A Nanobody Against a Helical Surface of a TIGR02444 Family Protein

The target was a TIGR02444 family protein from Aliidiomarina, possibly one domain of it: MAGTKRDSTSAAKRGLSYQTLWQAALQIYQEPGMQARLIAAQDNAGDNVNLALLQIYLQRQGNALSEAQFSQLAASLQPFSAQHTGQLRKLRRELLASEALDEKSRQQLKEHLLAAELTLEAVEQRLLVDLYNQL
The binder was a nanobody of 118 residues, which began as: QVQLVESGGGLVQAGGSLRLSCVVSGSAFLDGQMGWYRQAPGKQRELVAAIDEEGGGFYVDSVKGRFTISKDNAKKTVYLQMNSLKPEDTADYFCNLIFGPGSGYNVWGQGTQVTVSS

The predicted pose of the binder on its target:
Amino acid sequence: MAGTKRDSTSAAKRGLSYQTLWQAALQIYQEPGMQARLIAAQDNAGDNVNLALLQIYLQRQGNALSEAQFSQLAASLQPFSAQHTGQLRKLRRELLASEALDEKSRQQLKEHLLAAELTLEAVEQRLLVDLYNQL
Amino acid sequence: QVQLVESGGGLVQAGGSLRLSCVVSGSAFLDGQMGWYRQAPGKQRELVAAIDEEGGGFYVDSVKGRFTISKDNAKKTVYLQMNSLKPEDTADYFCNLIFGPGSGYNVWGQGTQVTVSS
């Protein structure tokens, strides 16, 4: 009996799918007040919204990331997010606020820029899933 | 400015069917992710079905096999086909358009009421 009790200090093999993250993130994000909190944390502190959503999902499962694991995932995502997704988002917000644009151009740019940003964010979600599963 | 207008709600007996429509106006913009949510009296709004930018549909367990989400890009319309309706499906149904969590772009319709009588 004694020799078989020390197992399980290693985590069960992680098997998060992109689909699971996407569905959970969508449900959590749309909860009252959640968007405002997450966007404020992104804008004021540079937090990654999708990592925050993953942590909330895991906390509700009783499997929260440790501080070290969370920091590791954040650091791994940060180069892609800061250099690509974040730059496109900044451009979108600044450009679409410009008085130089007529309404036709504003609408066309909005459509293209939001679609491109969505693609980059989906790449980030897939990267996050891969990084999480490799912890 | 993009607007979402739901229609097709109403009163139906249990076991019946309804088809909800959500028309996107003010844009040719169906490259985002769209979804149907519902809110029963005294409850929080909950996801029912979502369709991604590539047309892949997802459903919560309580509606799988009974509900189908689809879109018609030419009509700028997203549909929710609801079959085998149950009294617990009674709610206000809302259409939603979102472009990922980080964008902050999140638009809601005003809703359409579905009432399922036993």

Residues are numbered sequentially along each chain. Every structure and every outcome below was computed by a structure prediction model, not measured, so whether any of these designs really binds is unknown.

The site lay on the target's helices. It mixed greasy and aromatic residues (Trp22, Leu26, Tyr29, Leu53, Leu114, Leu118) with glutamines (Gln23, Gln30, Gln35, Gln42), arginines (Arg89, Arg92, Arg93) and glutamates (Glu111, Glu121). In the starting model, the binder's first loop (CDR1) sat near the target's Glu111 and Trp22, and its second (CDR2) lay over Trp22, Gln23 and Leu118. Its long third loop (CDR3) ran across the rest, with Phe99 against Leu114, Ala115 and Leu118, Pro101 against Tyr29 and Leu53, and several backbone hydrogen bonds from residues 101 to 104. Each variant was compared with the running best, at first the starting design.

1. Gln33Asp/Asn106Tyr changed CDR1 and the end of CDR3 together, and was a much poorer predicted binder. The start stayed the running best. Gln33 had hydrogen-bonded to the target's Trp22 and packed on Trp22 and Leu118; Asp33 instead formed a salt bridge with the target's Arg126. Asn106 had hydrogen-bonded to Gln30 and Gln35, while Tyr106 packed on Leu26, Tyr29 and Gln30. The whole pose shifted. Tyrosine probably could not replace both of asparagine's polar contacts, but the two changes were not separated.

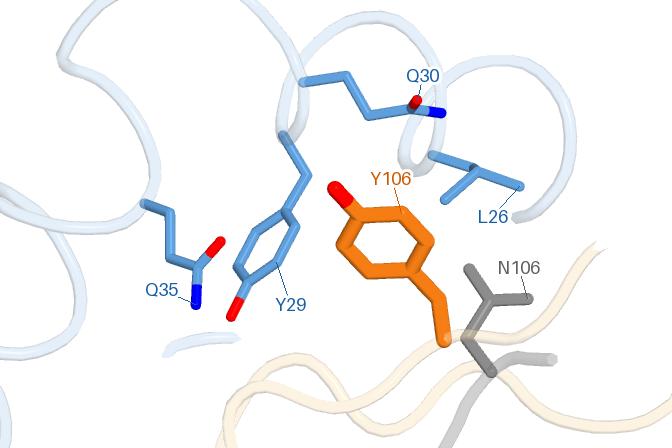
Close-up of Asn106Tyr, with the old side chain gray, the new one orange, and the target's Leu26, Tyr29, Gln30 and Gln35 blue; the old binder is laid onto the new pose. Each close-up shows one of several predicted models, with close polar atoms joined by dashes; the discussion ignores those that don't recur across predictions.

2. Gly26Ser/Gly102Thr placed small hydroxyl side chains in CDR1 and CDR3. It was predicted to bind far worse, and was not carried forward. Ser26 gained a hydrogen bond to the target's Glu111, but Ser27 lost its own. The backbone of residue 102 kept its hydrogen bonds to Arg89 and Glu121 and lost the one to Gln42, while the threonine side chain met Val49 and Glu121. The pose shifted, perhaps because a branched side chain crowded a spot that glycine had left open, though either change could have contributed.

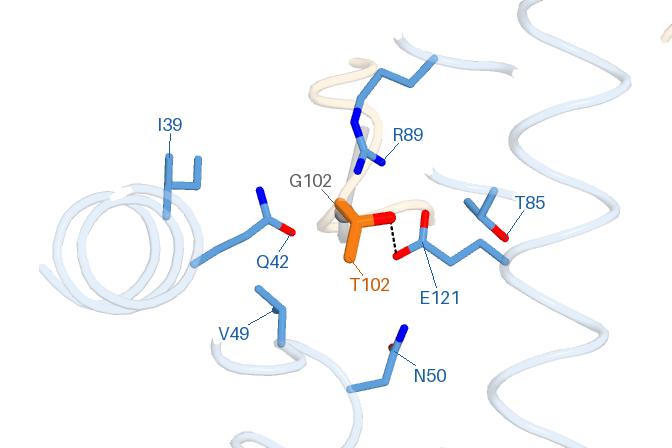
Close-up of Gly102Thr, with the target's Ile39, Gln42, Val49, Asn50, Thr85, Arg89 and Glu121.

3. Gly104Leu, a single change in CDR3, gave a much poorer predicted binder, leaving the start in place. The backbone of Gly104 had hydrogen-bonded to the target's Gln35. Leu104 held no steady contact with the target, and in the shifted pose Asn96 also lost its hydrogen bond to Gln30. A bulky, greasy side chain seemed to have no useful partner here.

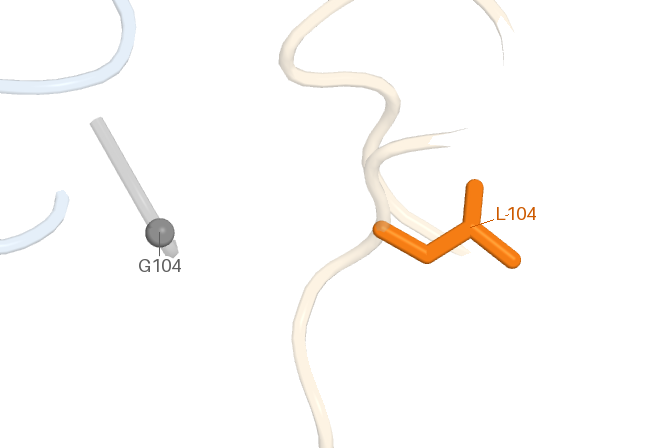
Close-up of Gly104Leu, with the old binder laid onto the new pose and no target residue close enough to be drawn.

4. Gly104Arg/Tyr105Phe altered two neighbors in CDR3 and was predicted to bind much worse; the running best did not change. Arg104 came only loosely near the target's Ile39, and the backbone bond to Gln35 was gone. Phe105 kept the packing on Leu114 but lost that on Lys110. The pose shifted here too. The long, charged arginine may have been hard to place, but the pair does not show which change did the harm.

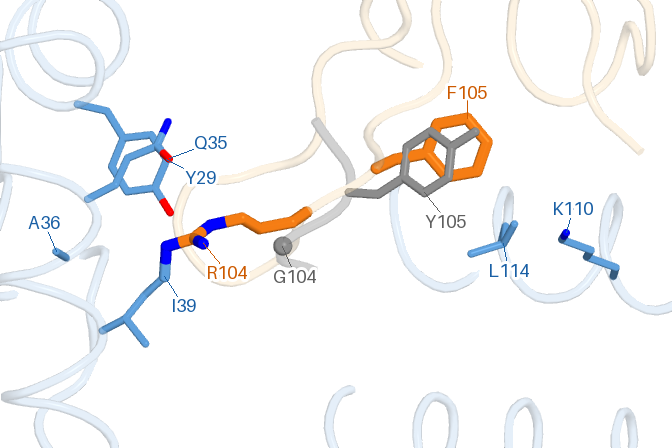
Close-up of Gly104Arg/Tyr105Phe, with the target's Tyr29, Gln35, Ala36, Ile39, Lys110 and Leu114.

5. Ser27His/Tyr105Lys was another much poorer predicted binder, and the start remained the reference. In CDR1, His27 packed on the target's Glu111 where Ser27 had hydrogen-bonded to it. In CDR3, Lys105 touched Leu114 and Leu118 but no longer Lys110. Swapping an aromatic ring for a positive charge beside the target's own lysine was plausibly unfavorable, yet the histidine was not tested apart from it.

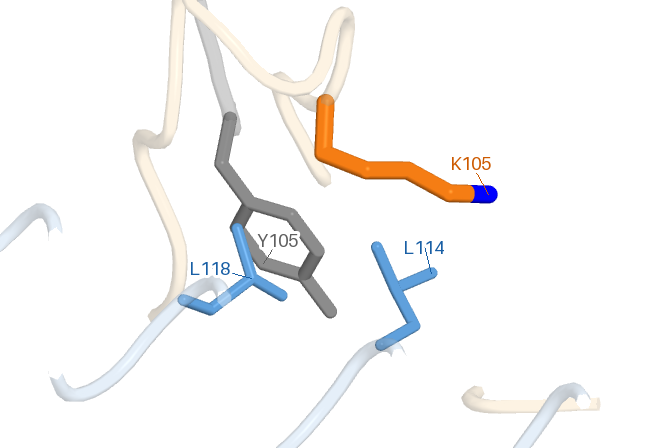
Close-up of Tyr105Lys, with the old binder laid onto the new pose and the target's Leu114 and Leu118.

6. Gly104Asp was a poorer predicted binder, though the loss was less severe than with leucine at the same position. It was set aside. Asp104 formed salt bridges with the target's Arg92 and Arg93, a sensible pairing of opposite charges. Even so, the backbone bond to Gln35 disappeared, the pose shifted, and Ser27 lost its hydrogen bond to Glu111. The new charge pairs apparently did not make up for the disturbance.

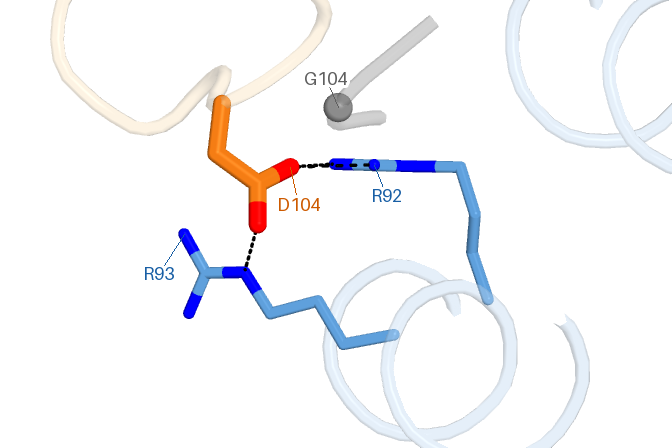
Close-up of Gly104Asp, with the old binder laid onto the new pose and the target's Arg92 and Arg93.

7. Gly102Ala, which added a single methyl group in CDR3, was predicted to bind far worse, so the start was kept. The backbone hydrogen bonds to the target's Gln42, Arg89 and Glu121 all survived, and Ala102 also packed on Val49. The losses were elsewhere: the pose shifted, and contacts from Ser27, Gln33 and Tyr37 went missing. The local contacts do not explain so large a drop.

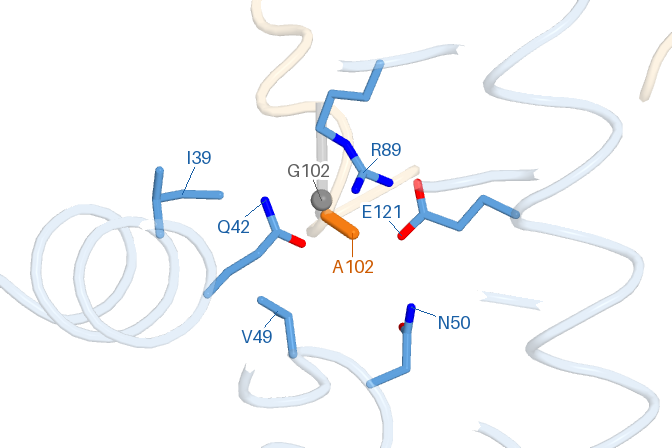
Close-up of Gly102Ala, with the target's Ile39, Gln42, Val49, Asn50, Arg89 and Glu121.

8. Pro101Phe, in the middle of CDR3, was a better predicted binder and became the running best. Pro101 had packed on the target's Tyr29 and Leu53. Phe101 kept both and added Trp22, Ala25 and Leu26, while its backbone held the hydrogen bond to Tyr29 and gained one to Glu121. Gln33 lost its hydrogen bond to Trp22, and Ile98 its packing on Tyr29. The larger aromatic side chain likely suited this greasy patch by covering more of it.

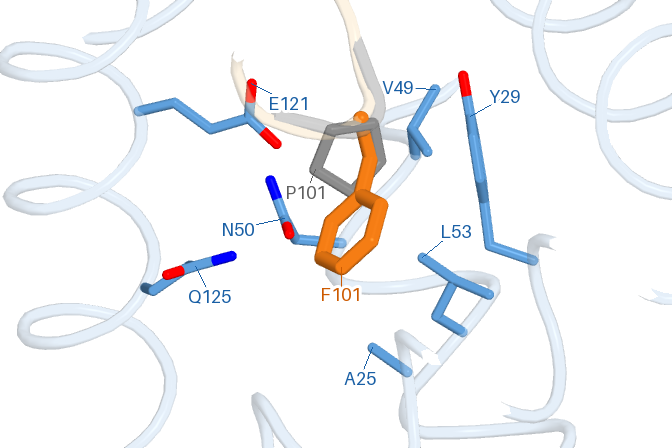
Close-up of Pro101Phe, with the target's Ala25, Tyr29, Val49, Asn50, Leu53, Glu121 and Gln125.

9. Gln33Asn/Phe58Leu, made on the Phe101 design, came out about level with it and was not adopted. Asn33 packed on the target's Trp22 and Leu118 just as Gln33 had. In CDR2, Leu58 kept Trp22 and Gln23 and reached Gln19, while Glu53 lost its contact with Leu118. Both new side chains resembled the old ones in character, which fits the small net effect.

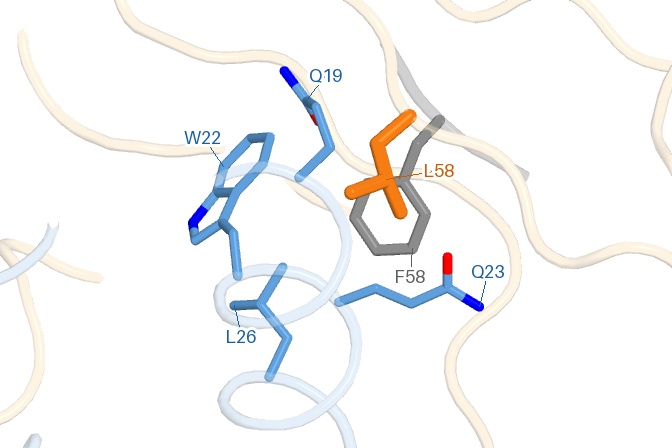
Close-up of Phe58Leu, with the target's Gln19, Trp22, Gln23 and Leu26.

10. Gly102Ser was predicted to bind about as well as the running best, which stayed in place. The backbone kept its hydrogen bonds to the target's Gln42 and Glu121. The serine side chain made its own to Arg89 and Glu121 and packed on Val49. A small polar side chain could evidently be accommodated here once Phe101 was present, whereas alanine had fared badly beside Pro101.

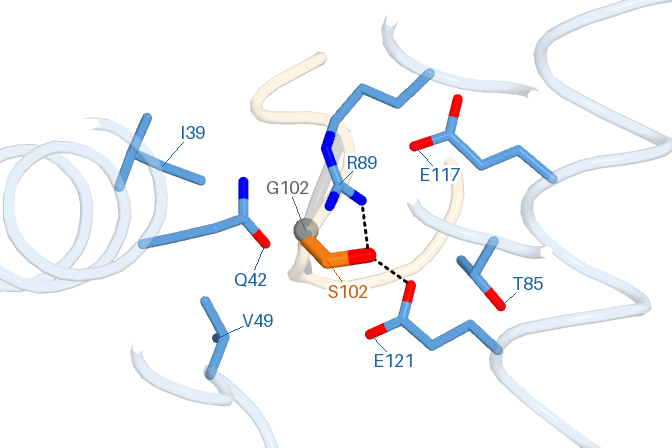
Close-up of Gly102Ser, with the target's Ile39, Gln42, Val49, Thr85, Arg89, Glu117 and Glu121.

11. Phe58Tyr/Gly104Arg was a much poorer predicted binder and was dropped. Tyr58 kept the target's Gln23 but lost Trp22. Arg104 this time kept the backbone bond to Gln35, packed on Ile39 and formed a salt bridge with Asp43, but it also sat close to Arg93. That repulsion between like charges may have counted against it, although the changes were made together.

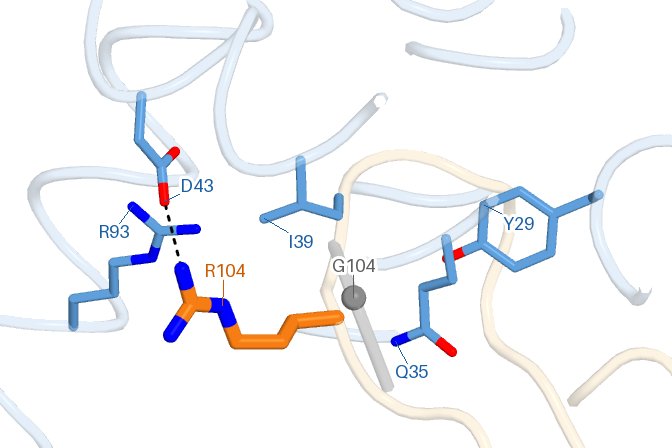
Close-up of Gly104Arg, with the target's Tyr29, Gln35, Ile39, Asp43 and Arg93.

12. Ile51Leu, in CDR2, left predicted binding about unchanged, and the Phe101 design was retained. Both side chains only grazed the target's Trp22. Exchanging two greasy side chains of equal size at the edge of the contact would be expected to matter little.

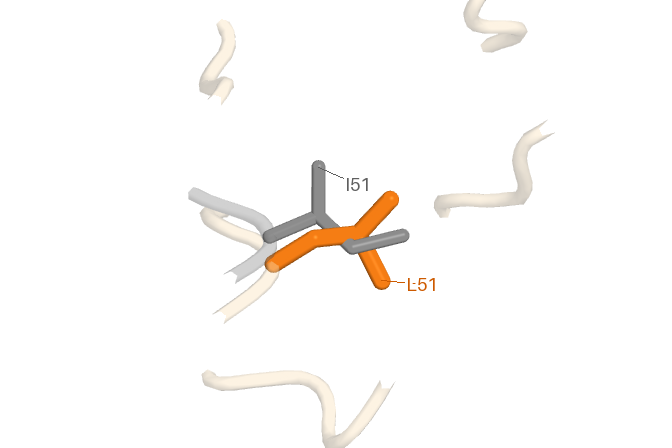
Close-up of Ile51Leu, with no target residue close enough to be drawn.

13. Asn96Gly, early in CDR3, was predicted to bind worse and was not kept. Asn96 had hydrogen-bonded to the target's Gln30; glycine, with no side chain to do so, made no steady contact. Arg45 gained hydrogen bonds to Gln30, but Asn106 lost its own there, and Phe101 lost its packing on Trp22. Losing the polar side chain probably weakened this part of the interface.

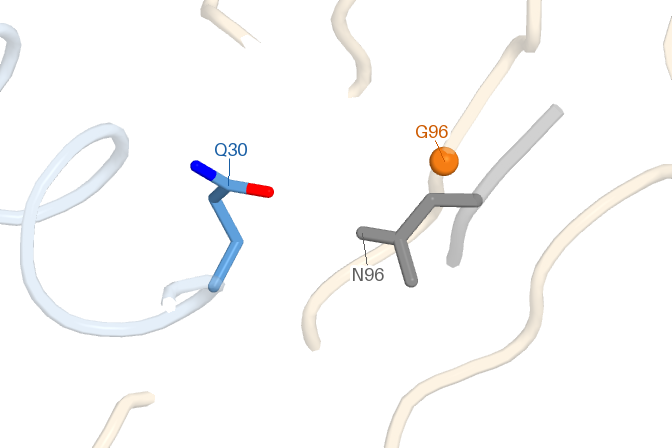
Close-up of Asn96Gly, with the target's Gln30.

14. Phe58Tyr/Gly102Asn performed about as well as the running best in the predictions, and replaced nothing. Tyr58 packed on the target's Gln19 and Trp22 instead of Trp22 and Gln23. Asn102 kept backbone hydrogen bonds to Gln42 and Glu121, and its side chain added another to Gln42. As with serine, a polar side chain could find polar partners at this position.

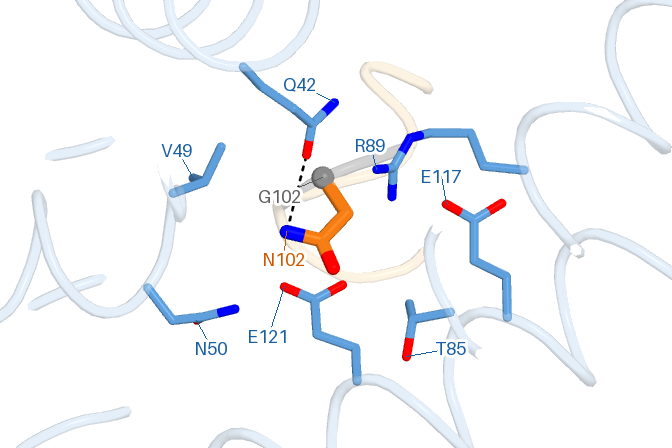
Close-up of Gly102Asn, with the target's Gln42, Val49, Asn50, Thr85, Arg89, Glu117 and Glu121.

15. Ala28Thr, in CDR1, made no real difference to predicted binding, so the running best stood. The backbone hydrogen bond to the target's Glu111 remained, and the threonine side chain added a second and packed on the same residue. Serving a glutamate that Ser27 and Phe29 already contacted may have brought little extra.

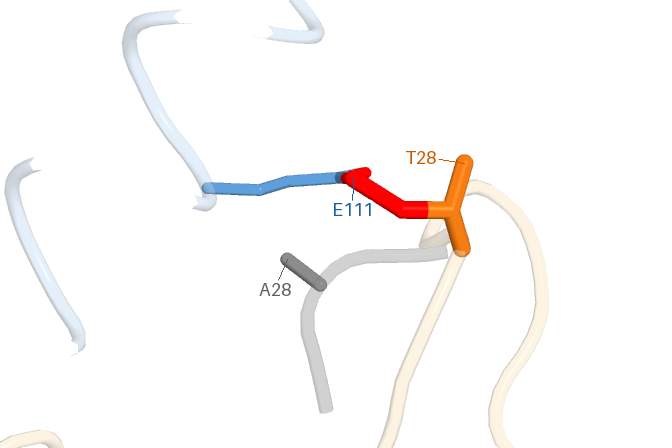
Close-up of Ala28Thr, with the old binder laid onto the new pose and the target's Glu111.

16. Ser103Leu, in CDR3, was predicted to bind far worse and went no further. The backbone of Ser103 had hydrogen-bonded to the target's Arg92; Leu103 lost that bond and packed on Glu117 instead. Gly102 lost its backbone bond to Arg89, and Gln33 and Glu53 both lost Leu118. A greasy side chain was probably a poor match for such charged surroundings.

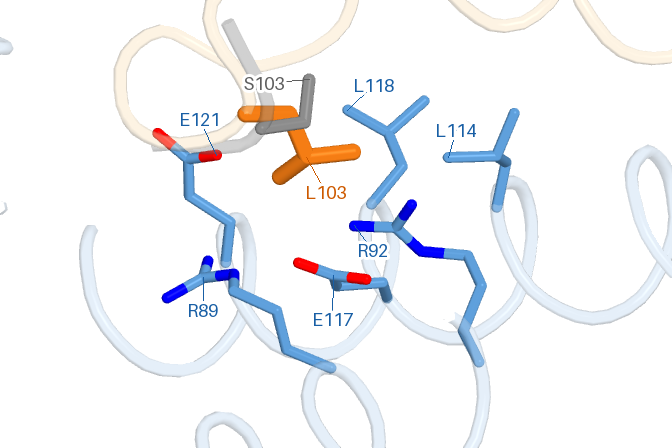
Close-up of Ser103Leu, with the target's Arg89, Arg92, Leu114, Glu117, Leu118 and Glu121.

17. Phe58Leu/Phe99Tyr was a better predicted binder than the Phe101 design and took over as the running best. Leu58 packed on the target's Trp22 and Gln23, as Phe58 had, and Tyr99 on the same Leu114, Ala115 and Leu118 as Phe99. The new contacts came from the framework: Tyr37 hydrogen-bonded to the backbone of Leu26, and the backbone of Arg45 to Gln27. The direct contacts of the two changed residues do not explain the gain, and neither change can be credited alone.

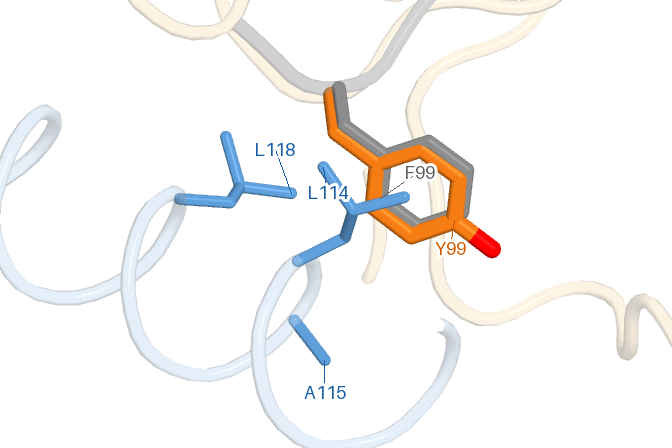
Close-up of Phe99Tyr, with the target's Leu114, Ala115 and Leu118.

That last variant was the overall best, a much better predicted binder than the start, from which it differed by Phe58Leu, Phe99Tyr and Pro101Phe: QVQLVESGGGLVQAGGSLRLSCVVSGSAFLDGQMGWYRQAPGKQRELVAAIDEEGGGLYVDSVKGRFTISKDNAKKTVYLQMNSLKPEDTADYFCNLIYGFGSGYNVWGQGTQVTVSS

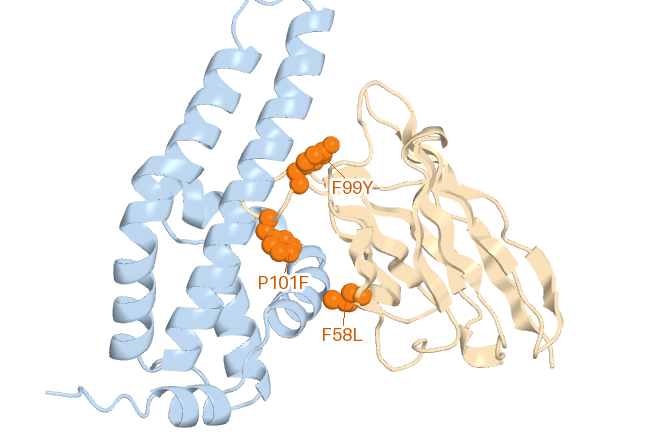
The whole final complex, with the target pale blue, the binder pale orange, and the side chains that differ from the start shown as orange spheres.

What this target wants, as far as the predictions go, is a CDR3 that is aromatic where the surface is greasy and compact where it is polar. The clearest lesson is position 101, where a large aromatic side chain is favored over proline against the target's Trp22, Ala25, Leu26, Tyr29 and Leu53. At position 99, an aromatic ring suits Leu114, Ala115 and Leu118; tyrosine appeared in the best design, but only alongside leucine at 58. Position 58 accepts leucine over Trp22 and Gln23.

Position 104 is best left as glycine: leucine and aspartate each lowered predicted binding alone, and arginine did badly in both of its pairings. Position 102 is subtler. Alanine, and threonine in a pair, went with large losses beside Pro101, while serine, and asparagine in a pair, were tolerated beside Phe101 without improving on glycine. Position 103 should stay small and polar rather than greasy. Asparagine is favored at 96, facing Gln30, and is the safer choice at 106, near Gln30 and Gln35, though tyrosine there was tried only with a second change. Tyr105 is also worth keeping, with similar doubt, since both replacements came in pairs. Conservative changes at 28 and 51 gain little.